The target is a tRNA-binding protein from Flavobacteriales: MLDNSLLNELDIRIGTIISVNKFPEARNPSYKLKINFGKYGILKSSAQITKLYKLENLINKQIIAVINIGSRKIANYNSECLILGAVDKESVFLLKPQEKALNGERVF

The starting antibody Fv, numbered sequentially along each chain: VH: QVQLQQPGSELVRPGASVKLSCKASGYPITHYNIHWVKQRPGQGLEWIGNIDRDNGKPNYNEKFKRKATLTVDTSSNTAYMELSSLTSEDSAVYFCTVFLARYWGQGTSVTVSS VL: DVVMTQTPLSLPVSLGDQASISCRSSQSLVFLNGLNFLHWYLQKPGQSPKLLIYKASDRASGVPDRFSGSGSGTDFTLKISRVEAEDLGVYFCSQVLSLPYTFGGGTKLEIK

Here is the predicted structure of the unmutated complex.
């Protein structure tokens, strides 16, 4: 059975993408993102979501991310949260709330 | 900045109880599970238990569930661990830790002496 | 419980040497599609553990780049490229994937 103690520890929040840039320095095709989590701040992320999503179509889209597992430096970018998605081979399908939620709302 | 403040030492008698504090600053203590860890020389580090941030219920390592009682006081942003029926085996340093064990308190050295 | 096996138990070095410490878990520590929930700490006498590396390879704030972590799944390594006097102490790995959290037995890095 899944040990849900780690799921209980994770801080999973709704955020809105407010900035998307190309990330040519990354080993894998990726975007550099800034995400508004409301009172939890604006966090940077690097995500391998270039196959299904055009850069201009990501602004103002809601996503689900983990914000409490620390930063990771990827090339020259400090990724501060992990955007969650379903993975099929090399495609990443972003998750979103079915109805628009407030930035910073917690996901259980 | 996340900080966990613990008193430095406690001297207690065998058979007594002691209540150790861990005061959190830089975040609301109800946002993340707070964990307690015991360290004795030669036995390494042992996880004692945590407090569930959502319902305040403790989860214990089986080894410690008749020794330790974990609580949280949200008004003071402080977690507590009470150790009961103290013996010399309870002499150790006790740490609190948070954020998947990324931040640690300074530890409280408990000495059980007659 | 996830068993953490750390080697060596003692690692005598000269200042300026490279040091390497191994940590092996009884279960894979991978979660969230590639994250390894393993941390490395340095503990000096009388002090709390100080986080050096989290998620196997990410350096904590203020940790010099002579410290590096690598590995995935069940096998992890901490390397110090040039040991300095301030690096002496006991190093621990820990897994924080599942409860109870479990810890390696420690490696004492000391001057020979």
């Amino acid at each position: 059975m899944l040990d849900n103690s780690l799921l209980n520890e994770l801080d999973i929040r709704i955020g809105t993408i407010i900035s998307v840039n190309k990330f040519p320095e990354a080993r894998n095709p990726s975007y550099k993102l800034k995400i508004n989590f409301g009172k939890y701040g604006i966090l940077k992320s690097s995500a391998q979501i270039t196959k299904l999503y055009k850069l201009e179509n990501l602004i103002n889209k809601q996503i689900i991310a983990v914000i409490n597992i620390g930063s990771r430096k990827i090339a020259n970018y400090n990724s501060e949260c992990l955007i969650l998605g379903a993975v099929d081979k090399e495609s990443v399908f972003l998750l979103k709330p079915q109805e628009k939620a407030l930035n910073g709302e917690r996901v259980f | 900045q996340v900080q966990l403040q613990q008193p430095g030492s406690e001297l207690v008698r065998p058979g007594a109880s002691v209540k150790l504090s861990c005061k959190a600053s830089g975040y609301p203590i109800t946002h993340y599970n707070i964990h307690w860890v015991k360290q004795r020389p030669g036995q390494g580090l042992e996880w004692i238990g945590n407090i569930d941030r959502d319902n305040g219920k403790p989860n214990y390592n089986e080894k410690f569930k008749r020794k330790a009682t974990l609580t949280v006081d949200t008004s003071s942003n402080t977690a507590y661990m009470e150790l009961s029926s103290l013996t010399s085996e309870d002499s150790a340093v006790y740490f609190c830790t948070v954020f998947l064990a990324r931040y640690w308190g300074q530890g409280t050295s408990v000495t059980v002496s007659s | 419980d996830v068993v953490m096996t750390q080697t060596p138990l003692s690692l005598p070095v000269s200042l300026g040497d490279q040091a390497s410490i191994s940590c092996r878990s009884s279960q894979s520590l991978v979660f969230l599609n590639g994250l390894n929930f393993l941390h490395w700490y340095l503990q000096k006498p009388g002090q709390s553990p100080k986080l050096l590396i989290y998620k196997a390879s990410d350096r904590a704030s203020g940790v010099p780049d002579r410290f590096s972590g690598s590995g995935s799944g069940t096998d992890f390594t901490l390397k110090i490229s040039r040991v300095e006097a301030e690096d002496l102490g006991v190093y621990f790995c820990s897994q924080v994937l599942s409860l109870p959290y479990t810890f390696g037995g420690g490696t004492k890095l000391e001057i020979k």

All structures and binding changes here are computed, not measured.

## Mutant 1

In this binder, heavy H31Y with heavy R53W is predicted to reduce binding. Originally, H31 (CDR-H1) rests on target Y40, while R53 (CDR-H2) hydrogen-bonds to the backbone of target N8 and L10. Tryptophan would struggle to reproduce those bonds, but the mutant has no reliable pose to check. The starting design remains the current lead.

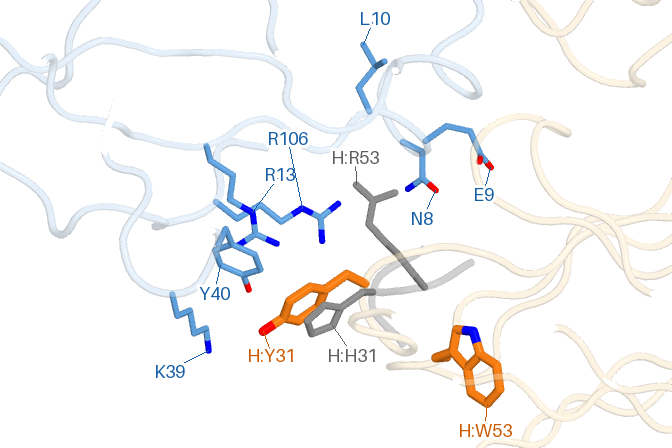
Heavy R53W and H31Y laid onto the earlier pose, with old side chains gray, new ones orange and target residues, including N8, L10, Y40 and R106, blue. Only one of the repeated predictions is pictured each time, with dashes for its possible hydrogen bonds; the text counts only contacts that most of the models share.

## Mutant 2

Per the model, light F31I plus light Y54R probably lowers affinity. F31 (CDR-L1) covers target L6 and L10, and framework Y54 lies against target G70 and bonds to the S71 backbone. Losing both rings may cost packing, though the mutant's placement is uncertain. Neither mutation is kept.

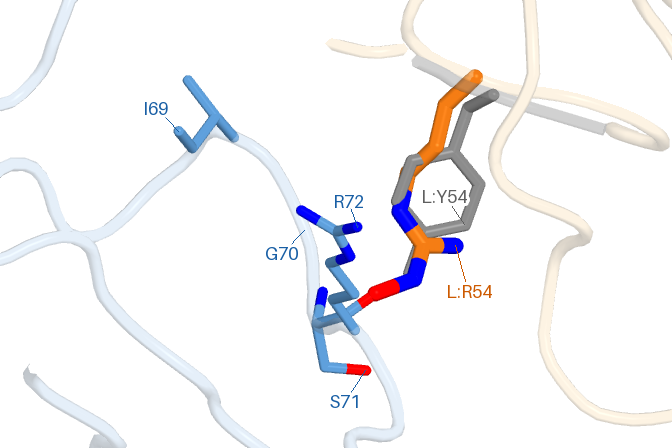
Light Y54R with target I69, G70, S71 and R72.

## Mutant 3

The predicted outcome for heavy H31R, compared with the current lead, is a gain. Histidine and arginine both pack against target Y40, so the contacts don't explain it. Arginine's long, positively charged side chain may simply suit an aromatic neighbor better. This becomes the current lead.

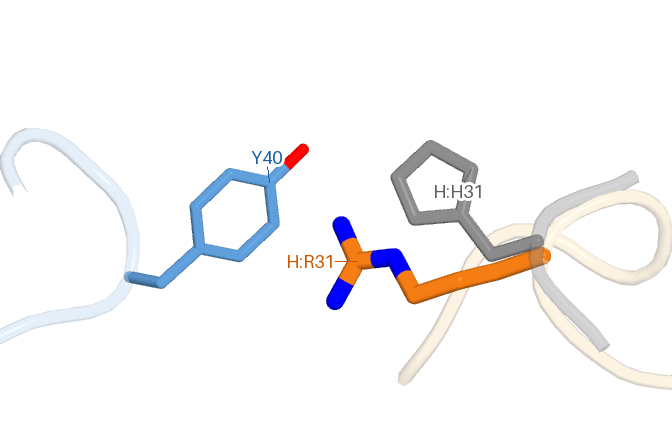
Heavy H31R beside target Y40.

## Mutant 4

Light L99F is predicted to reduce binding. This CDR-L3 leucine sits against target S5, and with phenylalanine the model cannot place the binder confidently. The ring may be an awkward fit. Leucine stays.

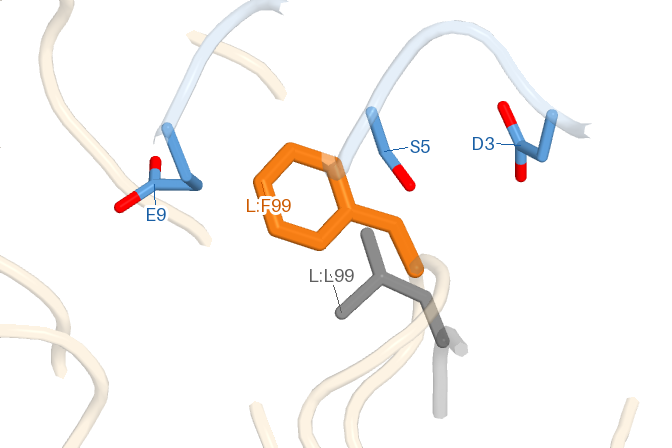
Light L99F with target D3, S5 and E9.

## Mutant 5

Per the model, heavy L100A with light N33L probably lowers affinity sharply. L100 (CDR-H3) leans on target E9, whereas N33 (CDR-L1) has no stable partner. Alanine would remove most of that packing, but with paired mutations and no dependable pose, the cause stays open. Both are dropped.

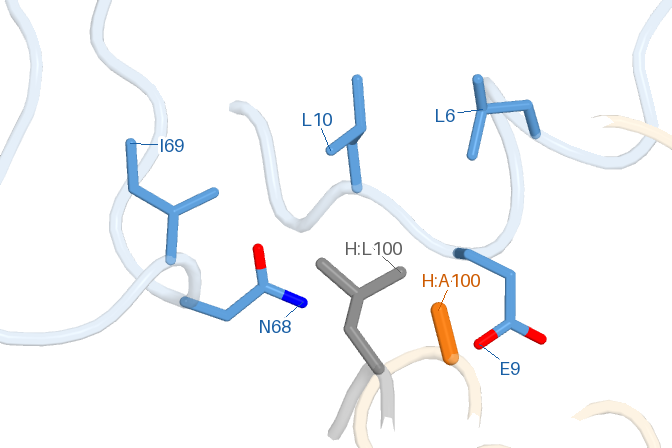
Heavy L100A amid target L6, E9, L10, N68 and I69.

## Mutant 6

Against the current lead, heavy D52S with heavy L100I is a predicted loss. In CDR-H2, S52 hydrogen-bonds to target N8, which D52 only grazes, and I100 reaches target N68 and I69 as well as E9. However, heavy R31, Y32 and R53 lose their packing on target Y40, D11 and R106, respectively, which may outweigh the additions. The lead is unchanged.

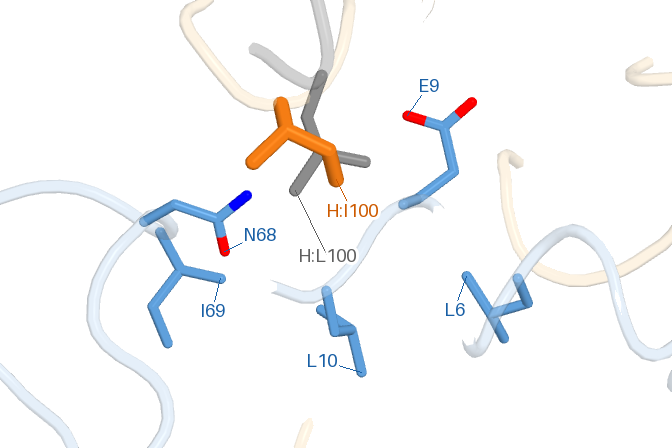
Heavy L100I with target E9, N68 and I69.

## Mutant 7

In this binder, heavy D52Q, light N33F and light L97V together leave predicted binding about the same. F33 finds a hydrophobic patch of target L10, V66, L82 and L84, but neighboring light L32 lets go of L10 and L82. The shorter V97 (CDR-L3) only brushes target L6, where leucine packed, and Q52 holds nothing steadily. Gains and losses may cancel, and none is kept.

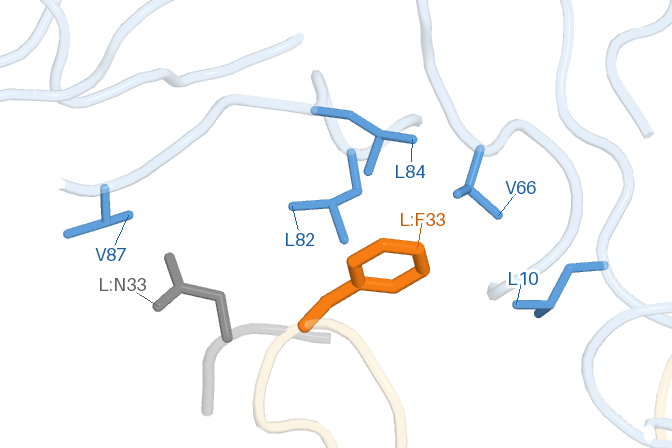
Light N33F with target L10, V66, L82, L84 and V87.

## Mutant 8

Per the model, heavy N33S, heavy D52Y and light L99K probably lower affinity substantially. Heavy N33 (CDR-H1) hydrogen-bonds to target N8 and E9, and serine may be too short to do so. The others add bulk near target N8 and charge near S5. No trustworthy pose emerges to separate these effects, and the lead stands.

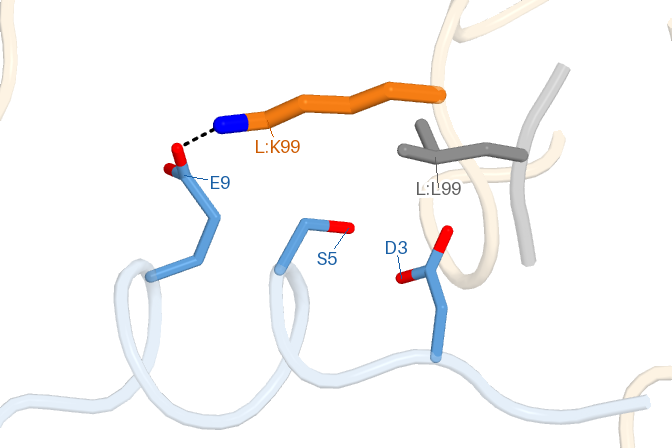
Light L99K with target D3, S5 and E9.

## Mutant 9

For light N33R with light Y54H, the computed outcome is a gain over the current lead. R33 reaches target V87, giving an idle position something to pack against. H54 stays on target G70 but gives up tyrosine's contacts with S71, and light L32 leaves target L10. The V87 contact is a plausible benefit, though neither mutation is tested alone. Both join the lead.

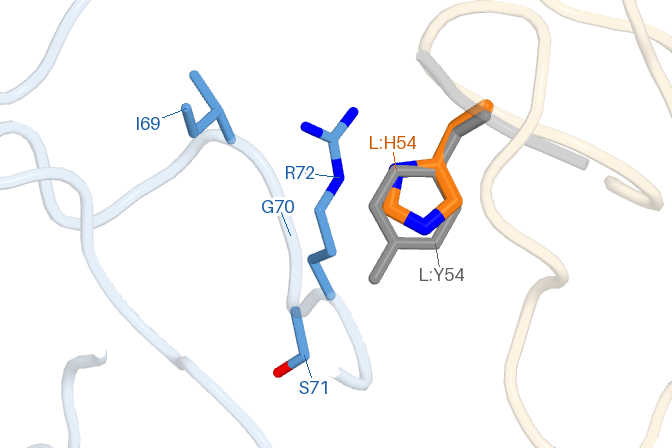
Light Y54H with target I69, G70, S71 and R72.

## Mutant 10

Heavy D54W, light D58S and light L99F together are predicted to reduce binding. D54 (CDR-H2) forms a salt bridge with target R106 and a hydrogen bond with N8, whereas tryptophan only packs on R106. Serine likewise gives up the bridge from D58 (CDR-L2) to target R72. F99 adds contacts at target S5 and E9, apparently too little compensation. All are discarded.

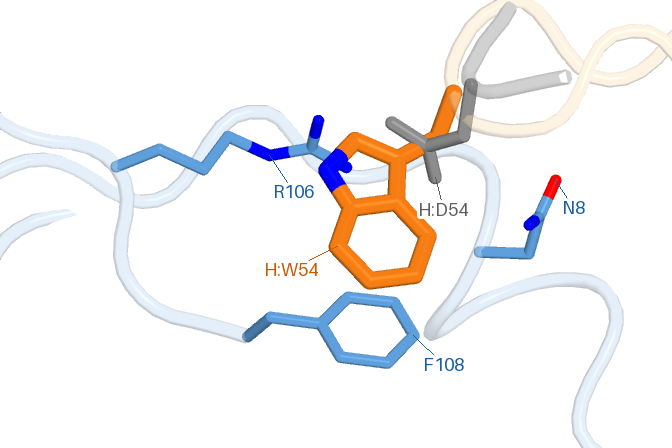
Heavy D54W with target N8, R106 and F108.

## Mutant 11

Per the model, heavy R31H, light R33D and light H54Y probably lower affinity a great deal. H31 still packs on target Y40 and Y54 regains its bond to the S71 backbone, but the short, acidic D33 loses target V87. Light L32 and D58 also lose packing. Undoing the helpful heavy H31R likely contributes, and the lead holds.

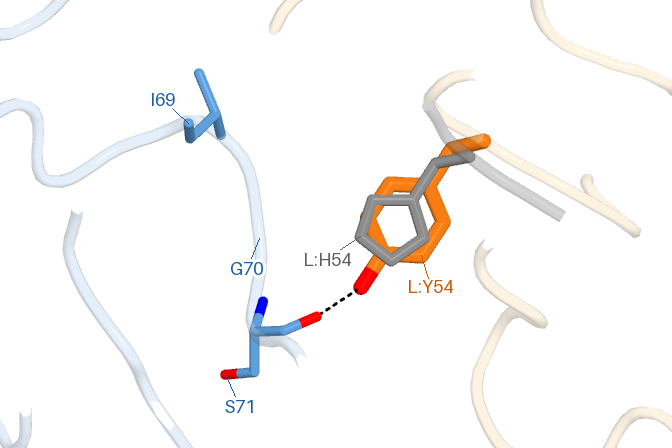
Light H54Y with target I69, G70 and S71.

## Mutant 12

Relative to the current lead, light D58P is a large predicted loss. Aspartate both packs against target R72 and pairs with its charge, while proline hardly reaches it. Heavy Y32 and D54 also lose hydrogen bonds to target D11 and N8. This single mutation argues for the salt bridge, although proline may also distort the loop. D58 stays.

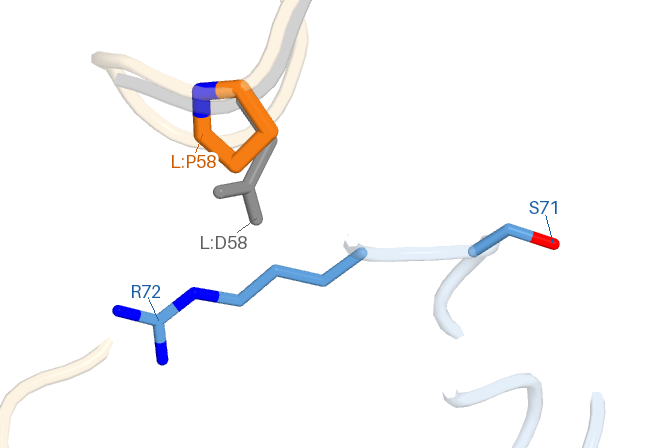
Light D58P beside target S71 and R72.

## Mutant 13

In this binder, light L99M is expected to reduce binding. Methionine packs on target S5 just as leucine does. Elsewhere, heavy N50 gains a hydrogen bond to target E9 and heavy D54 loses one to N8, a trade that doesn't clearly explain the result. Leucine is retained.

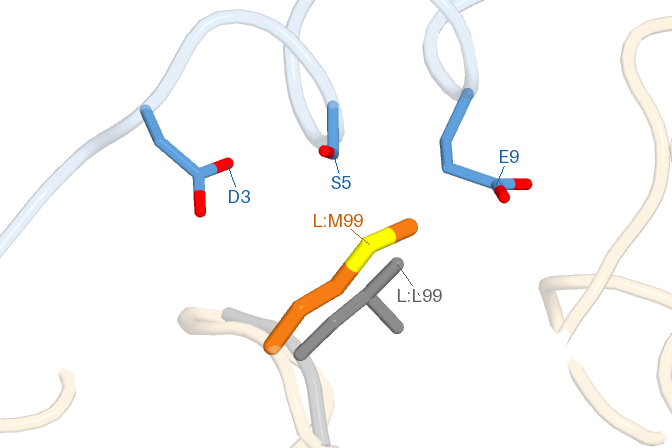
Light L99M with target D3, S5 and E9.

## Mutant 14

Per the model, heavy F99N, heavy R102M and light Y101W probably boost affinity. In CDR-H3, N99 hydrogen-bonds to target N68, where phenylalanine had no steady contact. M102 trades arginine's bond to the N68 backbone for hydrophobic packing on target I69. Position 101 (CDR-L3) only skims target E9 either way.

Meanwhile, heavy R31 gains a salt bridge to target D11 as heavy Y32 leaves D11 and N68. Matching polar with polar and greasy with greasy may explain the gain, but the credit belongs to the set, which becomes the current lead.

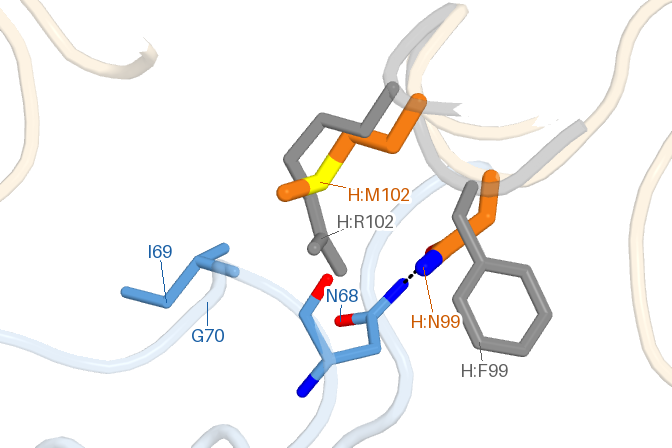
Heavy R102M and F99N with target N68, I69 and G70.

## Mutant 15

The predicted outcome for heavy N55T with light W101Y, against the current lead, is a wash. Heavy 55 (CDR-H2) has no lasting contact as either residue, and both rings at light 101 just graze target E9. This hints that tryptophan mattered little in the previous gain. The lead keeps N55 and W101.

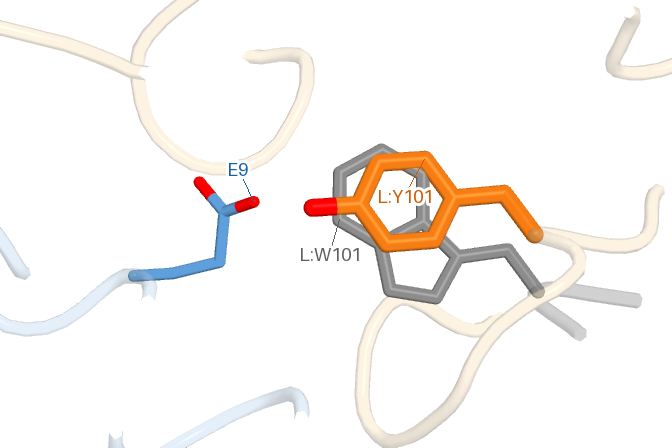
Light W101Y near target E9.

## Mutant 16

Light D58Y, V96W and L99H together are predicted to reduce binding severely. Y58 packs on target R72 but cannot form the salt bridge. In CDR-L3, W96 engages target L6 no more than valine does, and H99 picks up target S5. The missing charge pair again looks a likely cause, and none is carried forward.

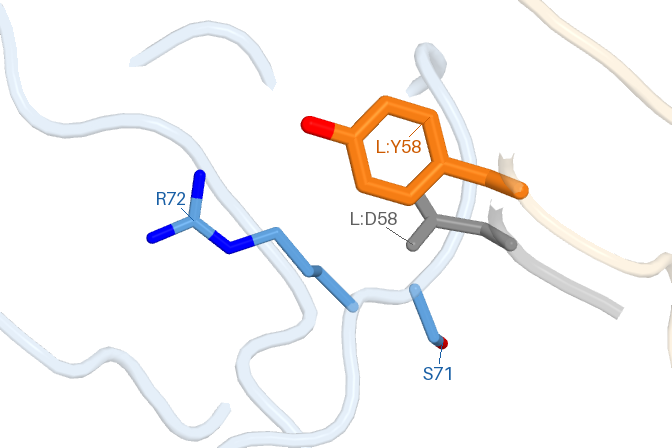
Light D58Y beside target S71 and R72.

## Mutant 17

Per the model, heavy R53Y with heavy N59Q probably lowers affinity. Y53 hydrogen-bonds to target R106 and removes a close pairing of positive charges, while Q59 (CDR-H2) newly reaches target D3. But arginine's bonds to the target N8 and L10 backbone disappear, as does heavy R31's bridge to D11. Those may be worth more than the relieved repulsion. The lead stays.

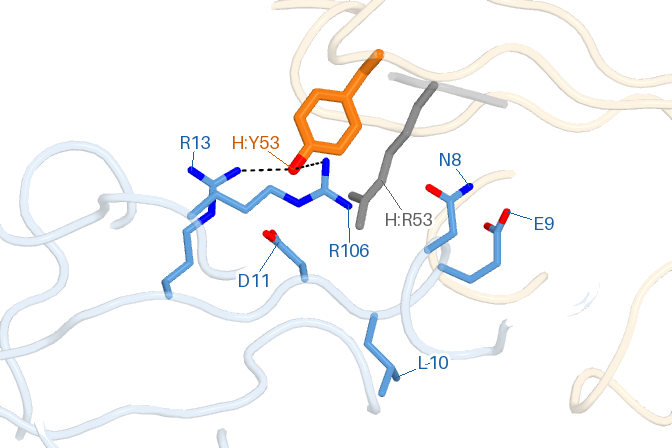
Heavy R53Y with target N8, L10, D11 and R106.

## Mutant 18

Compared with the current lead, heavy N33S, heavy N99Q and light H54F make a large predicted loss. S33 no longer hydrogen-bonds to target N8 and E9, and Q99 touches target N68 without bonding. F54 keeps the packing on target G70, while heavy R31 loses its D11 bridge. The lost polar contacts are the likeliest explanation, and all three mutations are dropped.

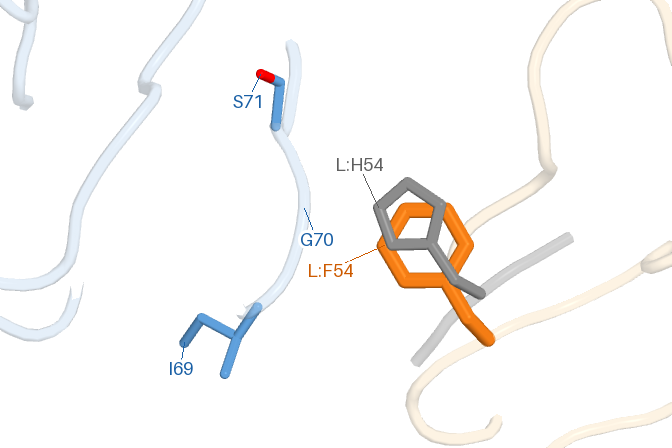
Light H54F with target I69, G70 and S71.

## What the predictions favor

The best design is mutant 14, predicted to bind far better than the start, with a confidently modelled interface. It carries heavy H31R, F99N and R102M, and light N33R, Y54H and Y101W.

Its sequence: VH: QVQLQQPGSELVRPGASVKLSCKASGYPITRYNIHWVKQRPGQGLEWIGNIDRDNGKPNYNEKFKRKATLTVDTSSNTAYMELSSLTSEDSAVYFCTVNLAMYWGQGTSVTVSS VL: DVVMTQTPLSLPVSLGDQASISCRSSQSLVFLRGLNFLHWYLQKPGQSPKLLIHKASDRASGVPDRFSGSGSGTDFTLKISRVEAEDLGVYFCSQVLSLPWTFGGGTKLEIK

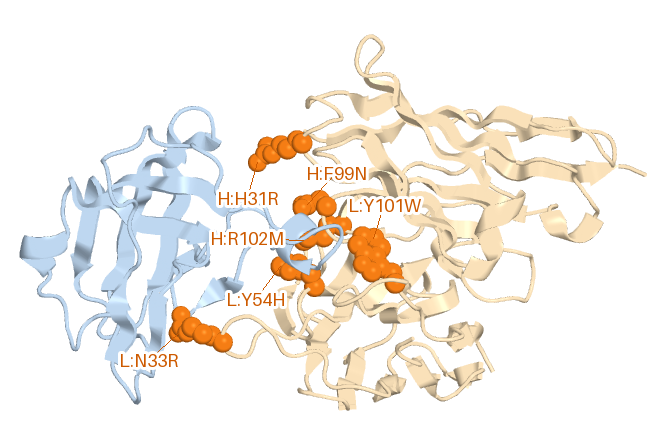
The final complex, target pale blue and binder pale orange, with side chains that differ from the start as orange spheres.

The predictions favor complementary charges: aspartate at light 58 for target R72, aspartate at heavy 54 for R106, and arginine at heavy 31 for D11 and Y40. Light 58 and heavy 31 have the firmest support, since each was mutated alone.

They also favor well-placed hydrogen bonds: heavy N33 to target N8 and E9, heavy H35 to E9, heavy R53 to the N8 and L10 backbone, and heavy N99 to N68. Hydrophobic side chains suit the remaining surface, with light F31, F37 and L97 on target L6, light F37 and heavy M102 on I69, and heavy L100 against E9. Light K55 bonds to the I69 backbone, and a ring at light 54 covers G70.

Avoid removing either aspartate, shortening heavy N33, putting aromatics at heavy 53 or replacing light L99, although much of that evidence comes from combined mutations. New contacts are not enough on their own, since mutants that add them while giving up salt bridges or backbone hydrogen bonds are often predicted to bind worse.